An arginine on a helix of the target, the uncharacterized Arabidopsis thaliana protein At4g17700, meets both chains of the antibody Fv designed against it. All structures and binding changes here come from computation, not from experiment.

Target: MEEYEFLVRVREAGGFDIEHLMDTKPSSCVIGCREFDNNDDYNAHIVLFARMGIHKYNMIQGTNLQLSCVEKYNYRSPRVYSAFYITLIAKDPDACNSLVTFQTRVVEEGFNMTKLSCNIARPKPGPQENAALPRHSVDLEPVDVFYKGSLPEWPPEDAFNDNI

Starting design: VH: EVQLVESGGGVVQPGRSLRLSCSASGFTFSDYAMSWVRQAPGKGLEWVAYISYDGSNTYYPDSVKGRFTISRDNSKNTLFLQMDSLRPEDTGVYFCAREWDLEYFDYWGQGTPVTVSS VL: DIQMTQSPSSLSASVGDRVTITCRASQDISNYLTWYQQTPGKAPKLLIYDASNLQTGVPSRFSGSGSGTDYTFTISSLQPEDIATYYCQQYYNLPWTFGQGTKLQIT

Modelled complex:
């Protein structure tokens, strides 16, 4: 299967639930699926990205969802960025600590989290819904990253008019 | 600052060939896929060629497939479009565009005009 | 091929007006849609990707929305420098295709 054809099938599936496609993945495609494992070397990055997505959703929706755990993630890492499609469980303290399956897409440009953005942050659609829900934008585009470690370098001044 | 500068456009008769070049600077050229997009006079935009970062994959719409060949020289930061068997309907401004790998075009050059007429 | 139809083909508005342009795809494109601005005599400039995400350096008065086959581009308060032709483009499937453009003028 050609790389482009595979990417179209991934897009049709919404990027989060693609395990059924992986047997047909071309060797040239840099796409991976992982069950989340506490011993995974990438755990801290994925947890950070999951918290970023929840934070963005909370800011937009006025909610207080809290990360409970990460279930799985899919990634695509062409040469200039990595995109992570993270499925996680969030807890809603305002709804008697009910659990909700949540989806977020986080893009890392460059290396070592130099620039991060979140394009999707939403509760997983119901069992019968497709992945057709619109991606969230960072609307009037607040500065996007709050990280307890070293802060990313700021982009040039003219870049502050967007959803970073 | 990303810069893309096209050259090689001109006026040619139908059936002839042209080779367009695009000089890239301000980014690591060998990390990015590239495309050519054209605009006929007073008309909209049409994608005409794609090439992957290492040149291993190319795609074309049916309107130019078999006549146009996209290529790149990563050591010289240069993208090329070889246009053979030119037709009057190939007339337009040709833009070099940087890709987010089979997605969208984030930076465009200024374009180079191509006119195919008798 | 996926056909992209923009509406209107042209419009005039005053500084400060809210401007809305629509783009309809011939099939579901799942938010794989960009909006470009092309000022006269210049190359297109990316404004919005993934239907609603604002590109770095683009003023916040620009926005995008929609899903499925129907997408909307909005300028919340029109400025003199916004005189341009606006194009949508789908990147769901090859060949990538563009709307025919919407020419925006200021009265």

HC and LC mark the binder's heavy and light chains, each numbered sequentially; unprefixed residues belong to the target. The arginine, R11, forms a salt bridge with HC E103 and rests against LC Y32. Nearby, HC L102 covers Y4 and L7, while HC W100 lies against Y81 and E109. Each variant is built from and compared with the parent, the best design so far.

## Variant 1

What does HC Y59R + HC L102Y + LC W96Y do?

Prediction: Affinity decreases. In the parent, HC Y59 and HC L102 both touch Y4, and LC W96 has no lasting target contact. The variant cannot be placed reliably, so its contacts offer no explanation.

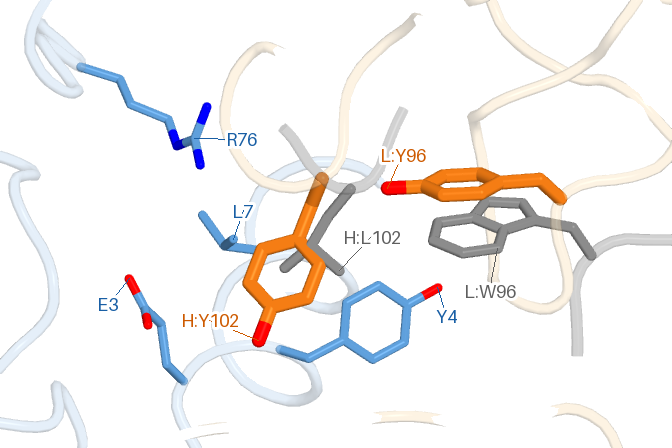
HC L102Y and LC W96Y near E3, Y4, L7 and R76, with old side chains gray, new ones orange and target residues blue. Throughout, dashed lines are the polar contacts of just the one model drawn; the text follows the consensus of the predictions, so the two can differ.

## Variant 2

How does HC Y59W + HC L102Y + LC W96Y fare?

Prediction: Modelled affinity decreases sharply, again without a trustworthy structure. Only HC 59 differs from variant 1, suggesting that bulky tryptophan suits it even less than arginine in this background.

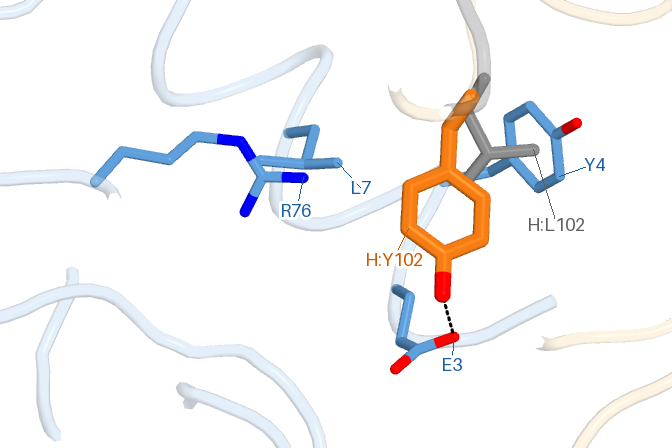
HC L102Y beside E3, Y4, L7 and R76.

## Variant 3

What follows from HC L102Y + LC Y32W + LC W96Y?

Prediction: Computed affinity holds steady. HC Y102 keeps leucine's contacts and adds a hydrogen bond to E3. LC W32 still touches R11 but loses tyrosine's hydrogen bond to R135, and LC Y96 stays unengaged. Gain and loss may cancel.

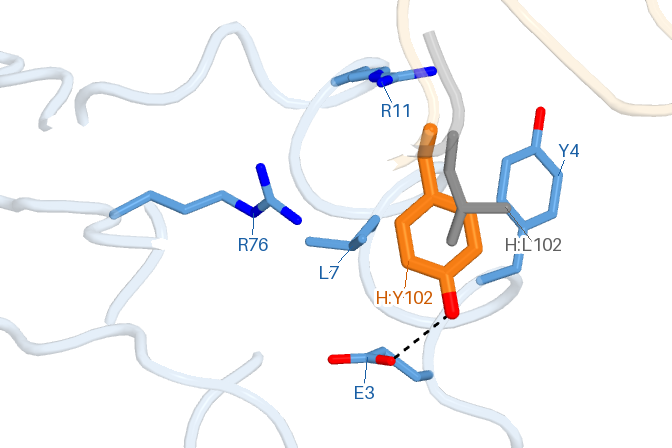
HC L102Y with E3, Y4, L7, R11 and R76.

## Variant 4

What about HC L102Y + LC L94W + LC W96Y?

Prediction: Expected affinity decreases, and the binding geometry is uncertain. The parent's LC L94, in CDR-L3, sits against Y4. Tryptophan may be too large there, but no dependable contacts confirm this.

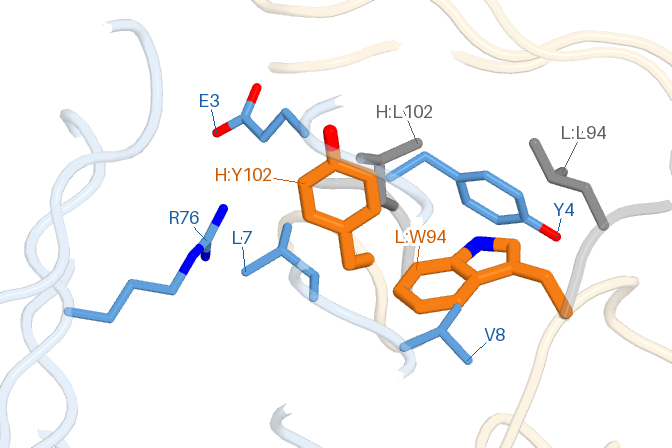
HC L102Y and LC L94W near E3, Y4, L7 and V8.

## Variant 5

What happens with HC L102Y + LC D28S?

Prediction: There is little change in computed affinity. HC Y102 again bonds to E3, and the previously idle LC 28 grazes D139. The binder shifts, gaining hydrogen bonds to E2 and E3 but losing links to R105 and K115, apparently an even trade.

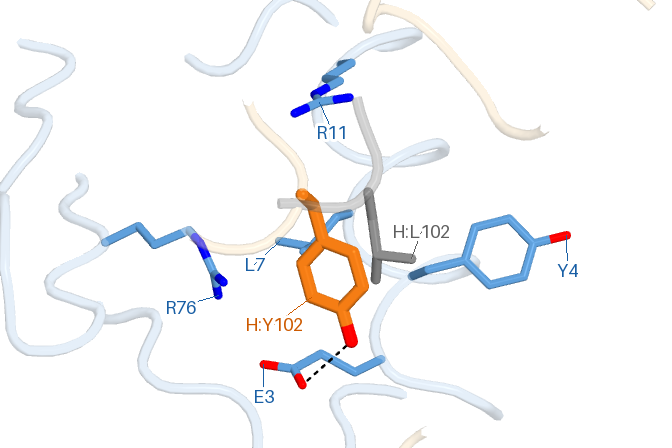
HC L102Y among E3, Y4, L7, R11 and R76.

## Variant 6

How does HC Y32W + LC N93H compare?

Prediction: Modelled affinity increases greatly, and this becomes the parent. HC W32, in CDR-H1, rests on V80 as tyrosine did. LC H93, in CDR-L3, retains V8 and adds a hydrogen bond to E12 as the binder shifts. A broader ring against valine and a donor for glutamate could both help; their effects are not separated.

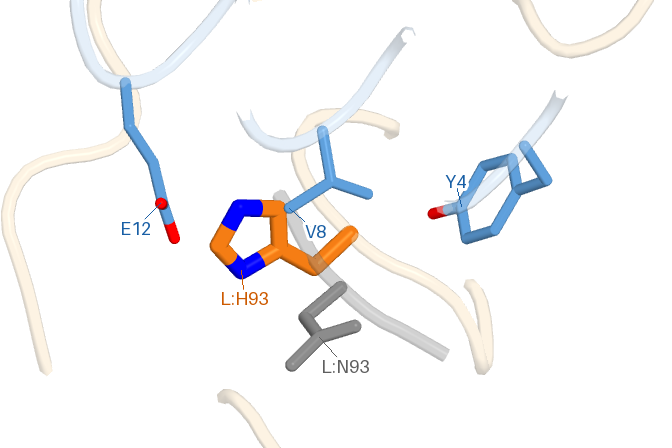
LC N93H beside Y4, V8 and E12.

## Variant 7

What comes of HC T58K + HC W100R + LC N53T?

Prediction: Expected affinity stays level. HC R100, in CDR-H3, forms a salt bridge with E109 but gives up tryptophan's contact with V80, and HC E103 loses its bridge to R11. These changes may offset each other. HC K58 finds no steady partner, and LC T53 only skims the target.

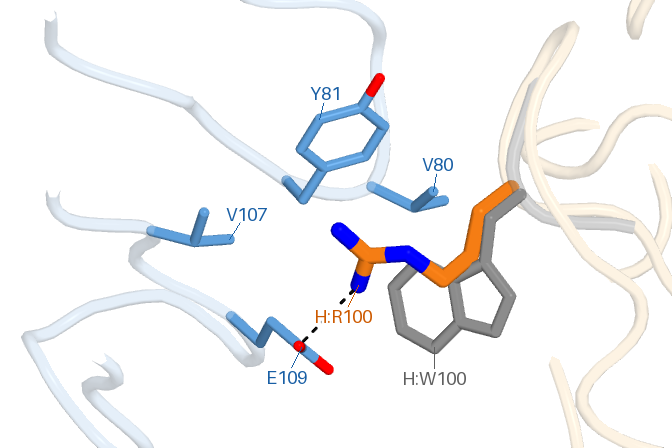
HC W100R with V80, Y81, V107 and E109.

## Variant 8

What is the effect of LC N53Y + LC W96Y?

Prediction: A slight increase in computed affinity makes this the parent. In CDR-L2, LC N53 only brushed N119. The longer tyrosine lies along S117, C118 and N119, hydrogen bonding to K56 and the backbone of C118 and N119. That reach plausibly helps, though LC Y96, still without steady contact, could act indirectly.

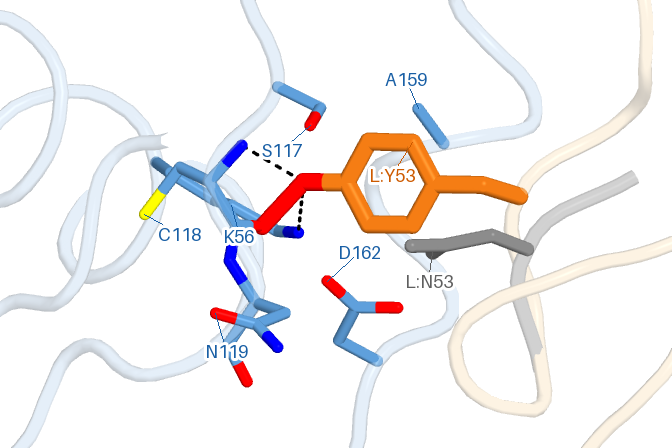
LC N53Y near K56, S117, C118 and N119.

## Variant 9

Where does HC W100Y + LC D50H + LC T56W lead?

Prediction: Modelled affinity decreases. HC Y100 keeps tryptophan's partners, while LC H50 and LC W56 replace glancing contacts with hydrogen bonds to S117 and the I164 backbone. Elsewhere, HC E103 loses its bond to Y81 and LC Y53 no longer lies against N119. Those losses may matter, but no single cause emerges.

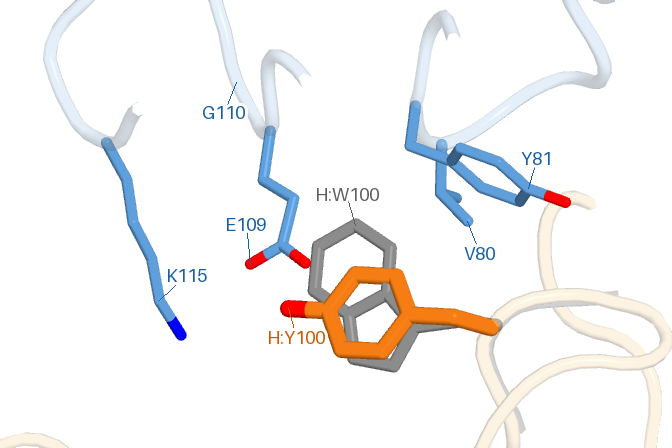
HC W100Y beside V80, Y81 and E109.

## Variant 10

How does HC W100R + HC L102Y + LC S30Y perform?

Prediction: Computed affinity is about the same. HC R100 pairs with E109 and HC Y102 bonds to E3, perhaps balancing the loss of HC 100's contact with V80 and HC E103's bridge to R11. LC Y30, like the serine it replaces, makes no stable contact here.

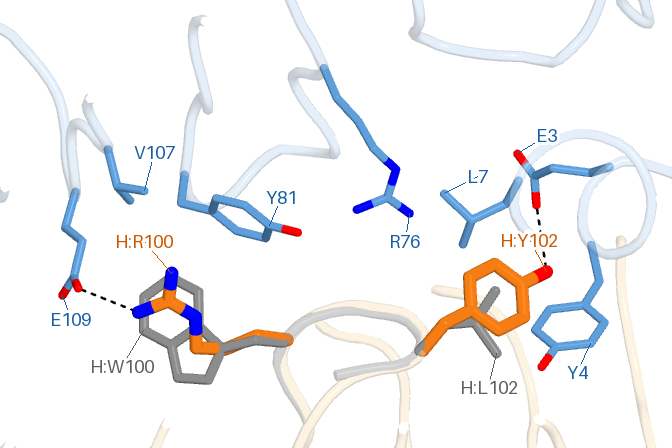
HC L102Y and HC W100R near E3, Y4, Y81 and E109, with the parent overlaid on the new pose.

## Variant 11

What does HC D54E + HC L102Y bring?

Prediction: Expected affinity hardly moves. HC 54, in CDR-H2, remains off the target, and HC Y102 only reproduces leucine's contacts. The binder shifts, with HC E103 exchanging Y81 for a salt bridge to R135.

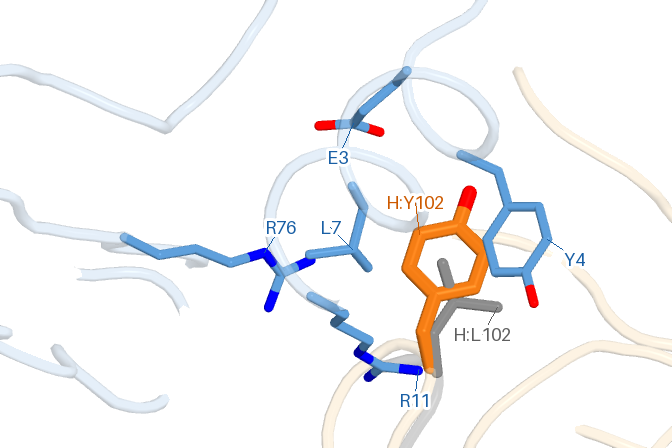
HC L102Y with E3, Y4, L7 and R11, the parent superimposed on the new pose.

## Variant 12

What does HC W100R do alone?

Prediction: It leaves modelled affinity essentially unchanged. Arginine again gains the E109 bridge and releases V80, while HC E103 loses its bridge to R11. The new charge pair seems only to repay what it costs.

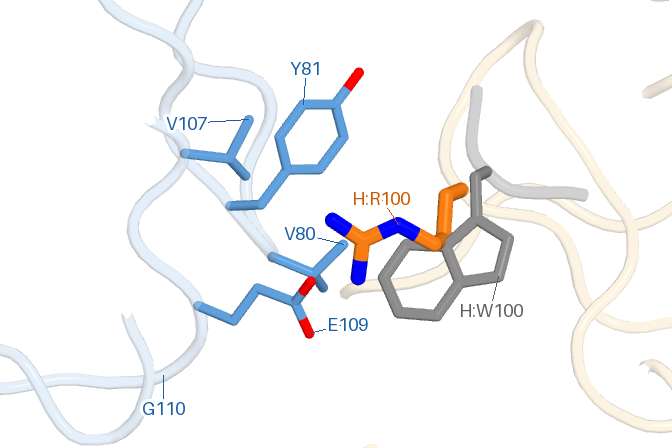
HC W100R among V80, Y81, E109 and G110.

## Variant 13

What results from HC D54E + LC S30Y?

Prediction: Computed affinity increases slightly, and both mutations pass into the parent. HC E54 still has no steady partner. With the binder shifted, LC Y30 in CDR-L1 reaches A132 and L133, as serine did not, and bonds backbone to backbone with R135. HC E103 and LC D50 gain salt bridges to R135. Engaging this loop probably helps, but the same tyrosine is idle in variant 10, so context appears to matter.

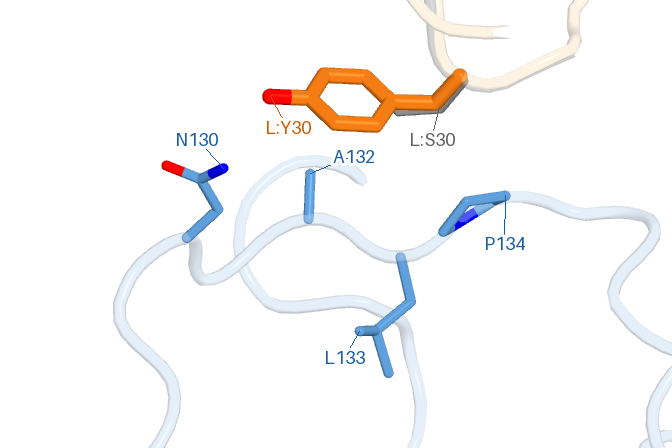
LC S30Y near N130, A132, L133 and P134, with the parent overlaid on the new pose.

## Variant 14

How does HC L102Y + LC Y30R turn out?

Prediction: Expected affinity decreases. LC R30 keeps tyrosine's partners and adds hydrogen bonds to the target's backbone, while HC Y102 bonds to E3. HC D101 loses a backbone hydrogen bond to R76, but otherwise the contacts explain little. Since HC L102Y appears in several neutral variants, the cost of burying arginine's charge is one possibility.

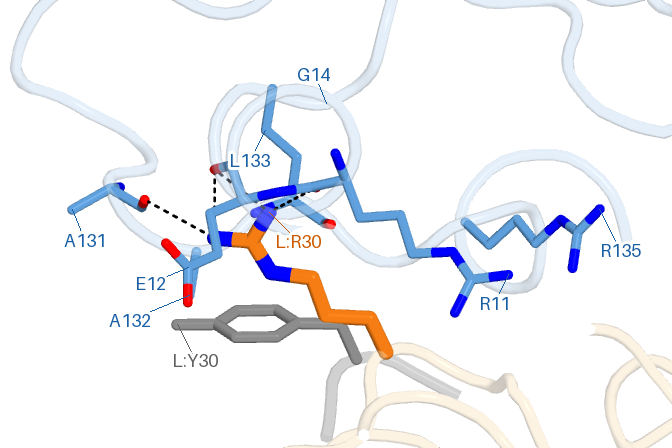
LC Y30R with R11, E12, A132, L133 and R135.

## Variant 15

What happens with HC Y59F + LC Y53N + LC Y92G?

Prediction: There is a large decrease in modelled affinity. HC F59 keeps Y4, but LC N53 leaves C118, N119 and H136 for P142, and LC G92 loses tyrosine's hold on R11. The binder shifts, and R135 loses its bonds to HC E103 and LC Y30. Removing the LC rings may loosen the interface, though no mutation is tested alone.

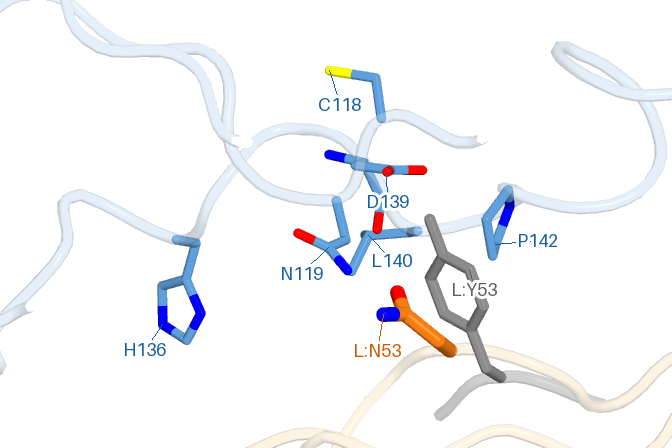
LC Y53N near C118, N119, H136 and P142.

## What the target wants

The best design is variant 13, carrying HC Y32W + HC D54E + LC S30Y + LC N53Y + LC N93H + LC W96Y. Its predicted affinity is far above the starting design's, with moderate confidence in the interface.

Final design: VH: EVQLVESGGGVVQPGRSLRLSCSASGFTFSDWAMSWVRQAPGKGLEWVAYISYEGSNTYYPDSVKGRFTISRDNSKNTLFLQMDSLRPEDTGVYFCAREWDLEYFDYWGQGTPVTVSS VL: DIQMTQSPSSLSASVGDRVTITCRASQDIYNYLTWYQQTPGKAPKLLIYDASYLQTGVPSRFSGSGSGTDYTFTISSLQPEDIATYYCQQYYHLPYTFGQGTKLQIT

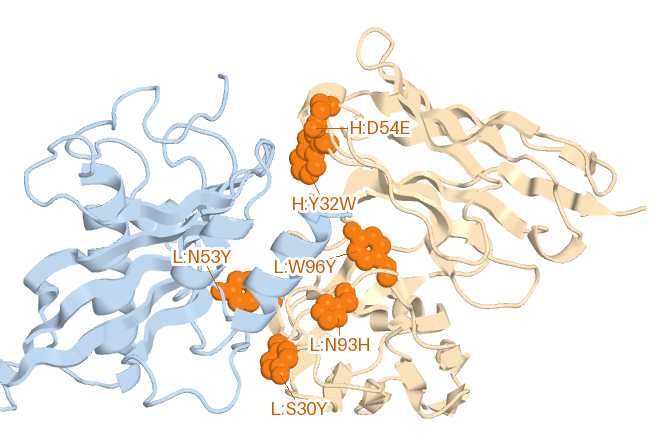
The final complex, with the target pale blue, the binder pale orange and mutated side chains as orange spheres.

The predictions favor surrounding R11 and R135 with acids and aromatic rings: HC E103, LC D50, LC Y32 and LC Y92. Hydrophobic side chains at HC 59, HC 102 and LC 94 cover Y4, while HC D31 and HC D101 pair with R79 and R76.

The largest predicted gain comes from tryptophan at HC 32, against V80, together with histidine at LC 93, bonding to E12. Smaller gains accompany tyrosines at LC 53 and LC 30, which reach the C118 strand and the A132 loop. HC 100 accepts arginine and HC 102 often tolerates tyrosine, without evident benefit.

On the evidence of combined mutations, the predictions disfavor arginine or tryptophan at HC 59, tryptophan at LC 94, arginine at LC 30, shrinking LC 53 and LC 92 together, and HC W100Y + LC D50H + LC T56W. An added hydrogen bond or salt bridge is best weighed against what the rest of the interface gives up.